User: The target is a HIT domain-containing protein from Bacillota: MDCFYCTKDQRLLDLMIPMAEMTWSHVYLFRDQKHRGRCIVALKEHKDEIFQLSAEQRNGFFAEVSAVAEAIANLTKAGKINYAIYGDKVSHFHVHLVPKQVDGLQWGGPFTDTLPVVHLTDGEYQDLAKELLAELEPIAQREKLSLKAM
The starting minibinder is: SRPRRLTPQQAEDLIALLRRDFEEGRLELSARQLDAMEARLRRGATVSYSVEEHEGKWYGILAIQTDRHPVQYIPMPYPDPEQFRRLVEAILR

Expert: Every structure and binding outcome here is a computed prediction, not a measurement.

User: The first round edits the binder from E to S at position 55 and Y to K at position 73. Is that better, worse or a tie?

Expert: Worse, by prediction. The edits remove a loop's negative charge and swap an aromatic ring on strand 3 for a positive charge. Neither design has a reliable placement on the target, so contacts cannot explain the drop. The starting design remains the reference, the best so far.

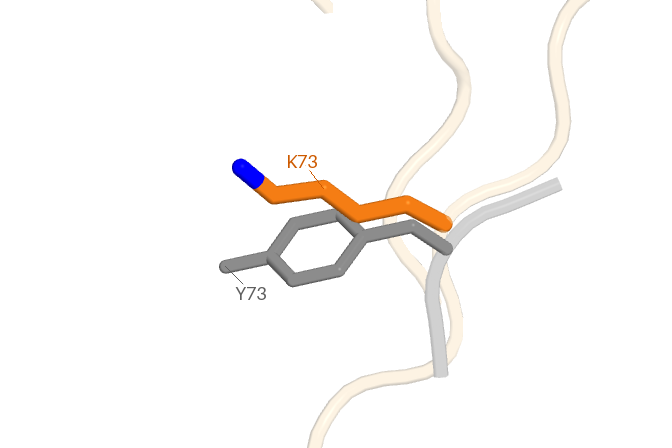
Y to K at position 73, with the old binder overlaid on the new pose and the old side chain gray, the new orange, and no target residue (blue in close-ups) near enough to draw. Dashes in these pictures mark polar contacts in a single prediction; some don't hold up in repeat predictions, and the text doesn't count them.

User: How would binding shift with Y to H at position 73?

Expert: It would likely weaken. Histidine is a smaller, more polar ring, but the pose stays too uncertain to say why that matters.

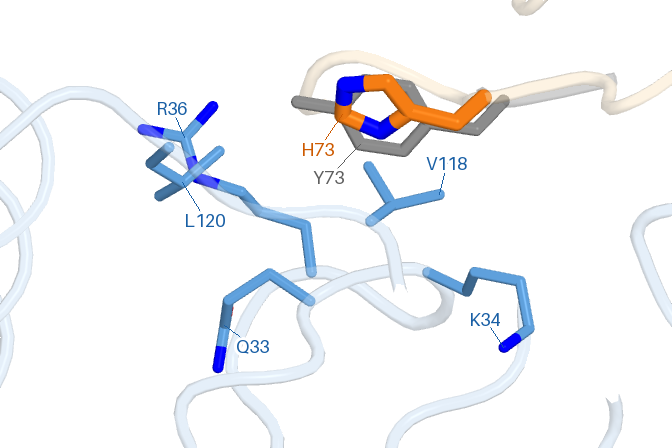
Y to H at position 73, with target Q33, K34, R36 and V118.

User: What is your verdict on Q to N at position 33 with Y to S at position 59?

Expert: A predicted hindrance. One shortens an amide on helix 2 and the other removes a ring from strand 2. Neither can be blamed individually, and the docking is still unresolved.

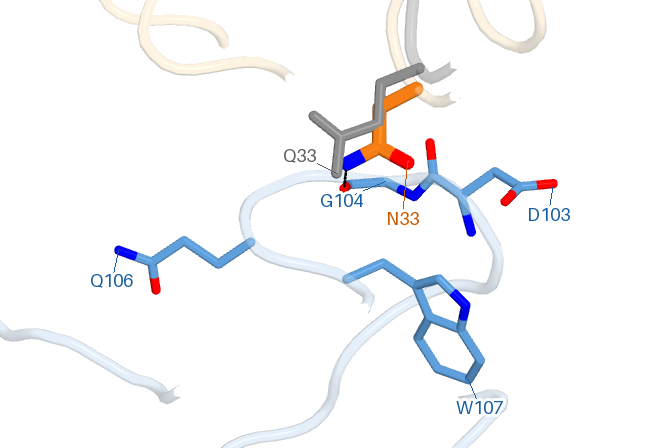
Q to N at position 33, with target D103, G104, Q106 and W107.

User: Does I to A at position 61 leave affinity intact?

Expert: No, predicted affinity drops. Strand 2 gives up hydrophobic bulk, though there are no dependable contacts to compare.

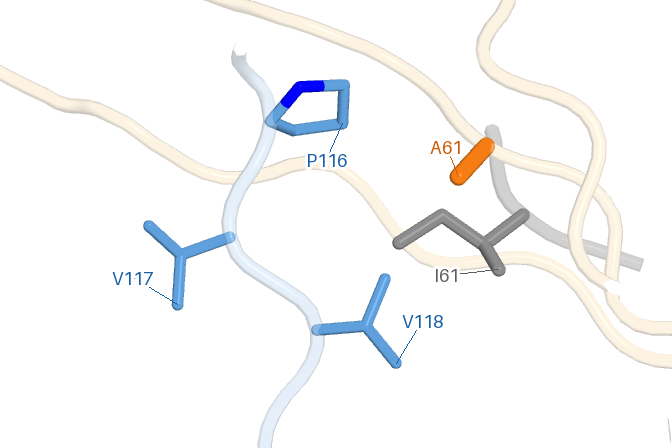
I to A at position 61, with target P116, V117 and V118.

User: How would you tag H to F at position 54?

Expert: Worse, as modelled. A nonpolar ring replaces a polar one on strand 1 without settling the binder anywhere.

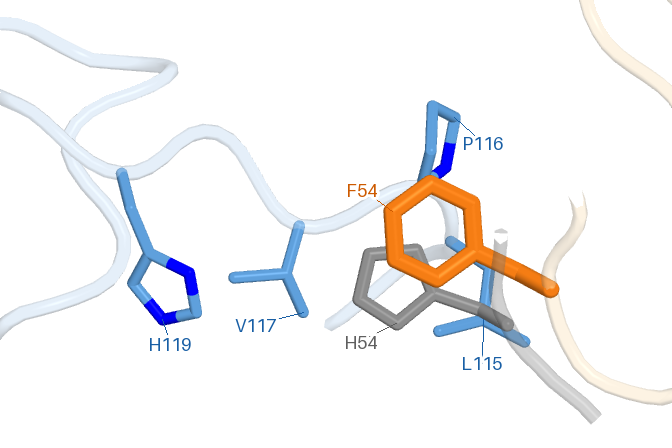
H to F at position 54, with target L115, P116, V117 and H119.

User: What happens with R to K at position 32 and Q to E at position 33?

Expert: Binding is expected to weaken. Helix 2 keeps a positive charge and gains a negative one, but the uncertain pose leaves the cause open.

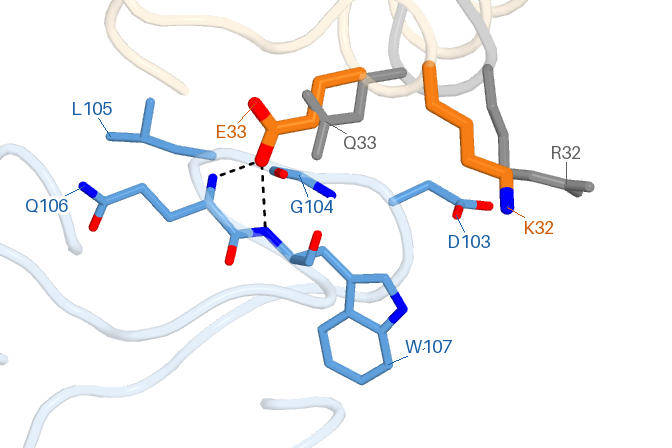
R to K at position 32 and Q to E at position 33, with target D103 through W107.

User: Do R to M at position 32 and I to K at position 61 help or hinder?

Expert: They hinder predicted binding. Helix 2 loses a charge and hydrophobic position 61 gains one, again with no trustworthy interface. The starting design is still the reference.

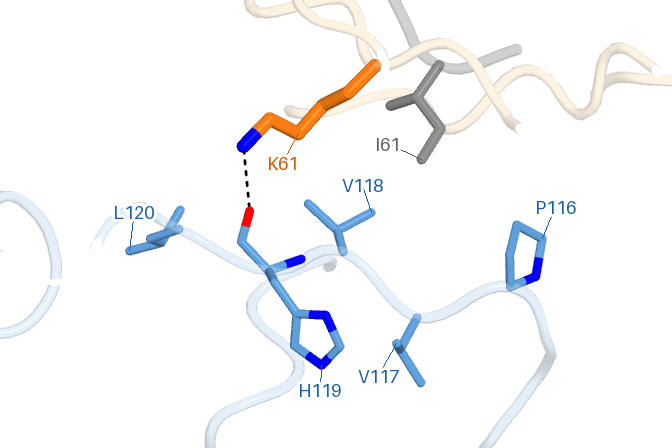
I to K at position 61, with target P116 through L120.

User: Is affinity preserved with P to F at position 75?

Expert: Predicted affinity actually rises sharply. Where the proline version has no clear pose, the binder now settles, with F75 on strand 3 nestled among target K34, L105, L115, P116 and V118. The large ring probably anchors it on this mostly hydrophobic patch, and removing proline may also suit the strand. This becomes the reference.

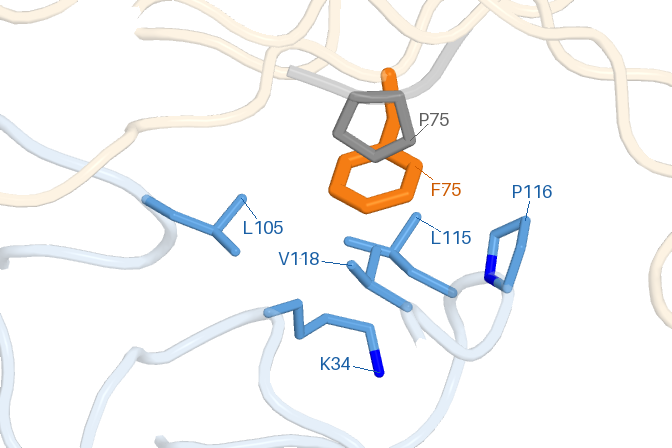
P to F at position 75, with target K34, L105, L115, P116 and V118.

User: Better, worse or a tie for Q to Y at position 72?

Expert: Far worse, in the prediction. Binder Q72, on strand 3, lies against target Q101 and hydrogen-bonds to the backbone of target L105. With tyrosine, the pose becomes unreliable again. This particular arrangement may depend on that bond or lack room for a ring.

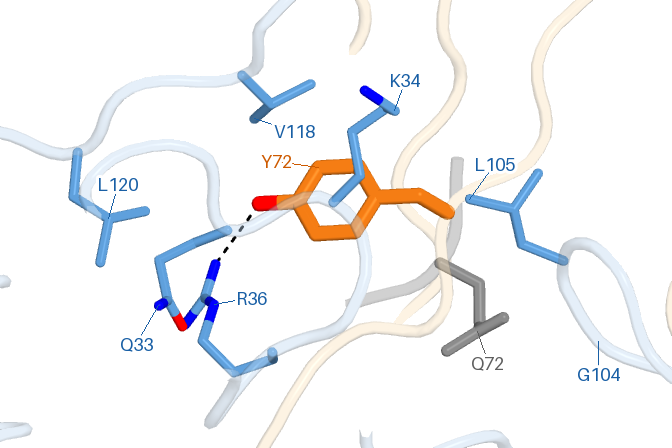
Q to Y at position 72, with target K34, R36, G104 and L105.

User: How would binding respond to Y to H at position 73 on this reference?

Expert: It would likely weaken. Binder Y73 rests against target K34 and V118 and hydrogen-bonds to target R36. H73 keeps only V118, and binder Q72 loses its bond to target L105. The shorter side chain seems to hold this strand less well here.

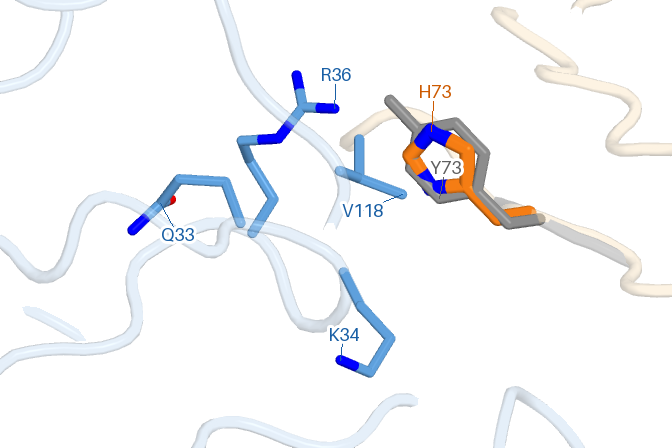
Y to H at position 73, with target Q33, K34, R36 and V118.

User: And your verdict on Y to L at position 73?

Expert: A hindrance, as computed. Leucine keeps the packing with target K34 and V118 but cannot hydrogen-bond to R36, and binder Q72 again loses its bond to target L105. Packing alone apparently does not replace those polar links, so Y73 stays.

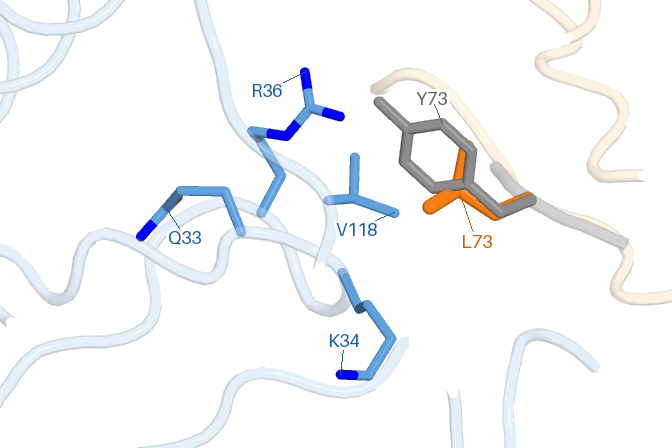
Y to L at position 73, with target Q33, K34, R36 and V118.

User: Does affinity hold with P to A at position 70?

Expert: It increases, by prediction. On strand 3, binder P70 contacts target T76 and Q101, whereas A70 contacts K77. Elsewhere, binder M37 meets target G104, binder R40 hydrogen-bonds to the backbone of target V102, and binder R68 forms a salt bridge with target D127. Removing the rigid proline plausibly lets the binder seat more fully. The new reference carries A70 and F75.

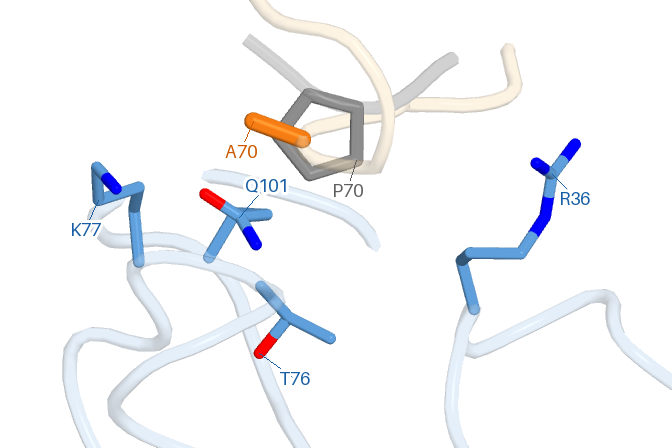
P to A at position 70, with target R36, T76, K77 and Q101.

User: Which tag fits H to D at position 69?

Expert: Much worse, as modelled. Binder H69 reaches from a loop to target L75, T76, L128 and E131, hydrogen-bonding to E131. D69 merely grazes target Q101. The pose moves, and binder Q33, M37 and R68 lose their contacts with target D103, G104 and D127, respectively. Aspartate lacks the ring for packing and is probably repelled by the acidic E131.

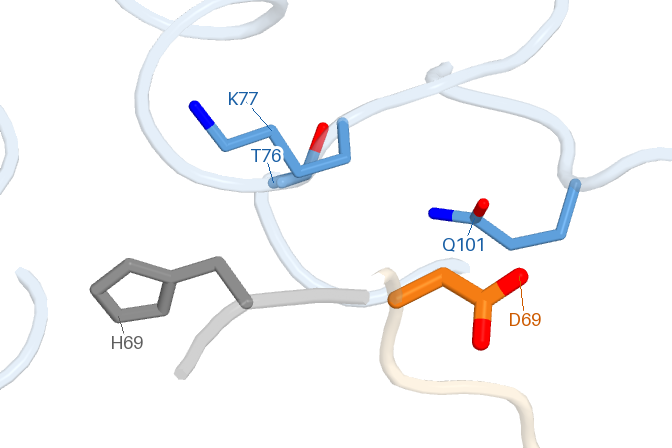
H to D at position 69, with the old binder overlaid on the new pose and target T76, K77 and Q101 drawn.

User: How would binding change with D to G at position 21 plus Y to H at position 73?

Expert: It would probably strengthen. Position 21, on helix 1, has no persistent target contact either way. H73 keeps the packing with target K34 and V118 and trades tyrosine's bond to R36 for one to the K34 backbone, while binder Q72 loses touch with target G104.

Histidine alone fares worse on earlier references, so the difference could come from G21, the A70 background or the combination. Both edits join the reference.

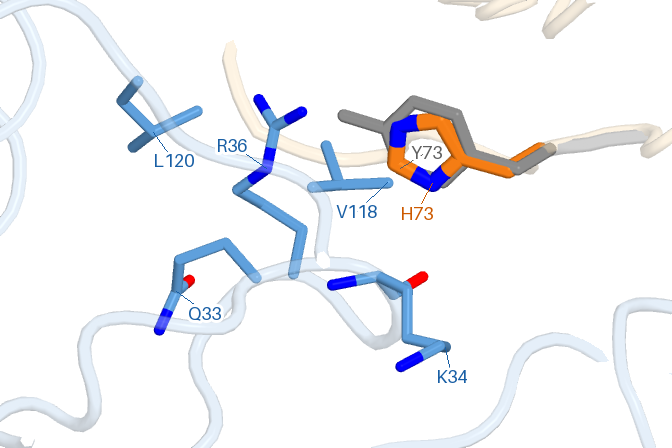
Y to H at position 73, with target Q33, K34, R36 and V118.

User: On this reference, is Q to Y at position 72 a help, a hindrance or neither?

Expert: Neither, really, in the prediction. Y72 keeps glutamine's contact with target Q101 and adds G104, while binder R32 stops packing against target D103. Here Q72 has no bond to target L105 to lose, which may explain why the edit is now tolerated. The reference keeps Q72.

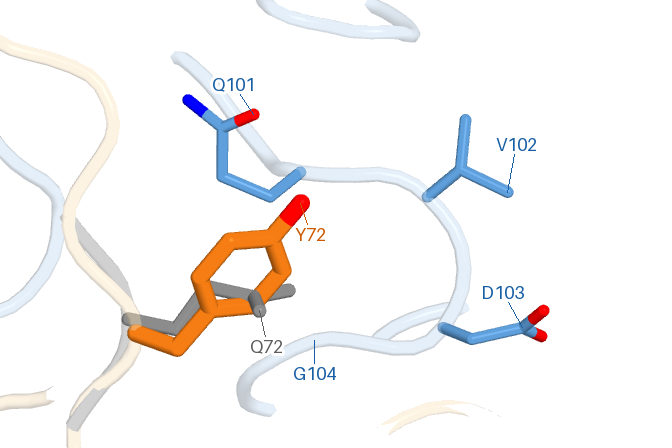
Q to Y at position 72, with target Q101, V102, D103 and G104.

User: Does P to E at position 3 leave affinity intact?

Expert: Yes, predicted affinity is about the same. Binder P3 sits in a loop without lasting target contact. E3 brings a negative charge near target E124, with little apparent cost at this peripheral spot. The reference is unchanged.

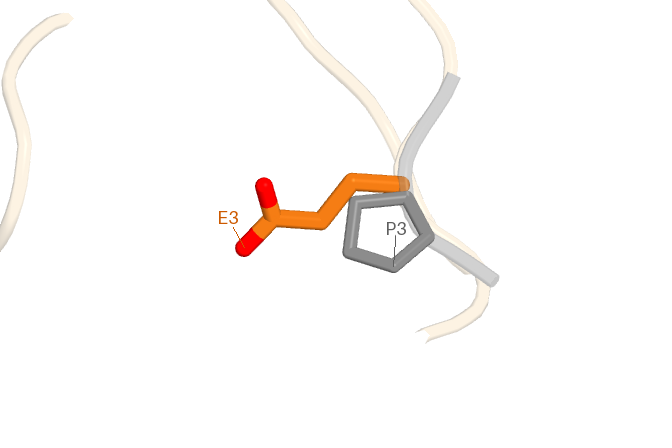
P to E at position 3, with no target residue near enough to draw.

User: Which design is best overall?

Expert: The one with G21, A70, H73 and F75, which has a confidently modelled interface and is predicted to bind far better than the start. Its sequence is: SRPRRLTPQQAEDLIALLRRGFEEGRLELSARQLDAMEARLRRGATVSYSVEEHEGKWYGILAIQTDRHAVQHIFMPYPDPEQFRRLVEAILR

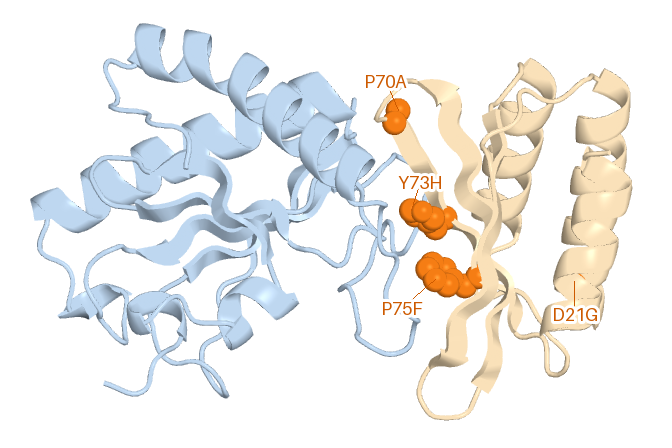
The whole final complex, with the target pale blue, the binder pale orange and side chains that differ from the start as orange spheres.

User: What does this target want from a binder?

Expert: The predictions favor a large hydrophobic ring at binder position 75, set against target L105, L115, P116 and V118. Binder E52, H54, Y59 and I61 extend the coverage of that patch. Position 69 favors histidine, which both packs and hydrogen-bonds at target E131, beside a positive R68 that pairs with target D127 and E131.

Position 73 seems to suit a ring that also makes a hydrogen bond, with tyrosine or histidine preferred according to the rest of the sequence. On helix 2, binder R32 pairs with target D103, while binder Q33 and R40 bond to the backbone of target G104 and V102. These roles come from the modelled contacts, as no single edit isolates them.

The predictions argue against proline at binder positions 70 and 75, where alanine and phenylalanine do better, and against aspartate at 69 or leucine at 73. Tyrosine at 72 is at best neutral, and its effect depends on the design that receives it.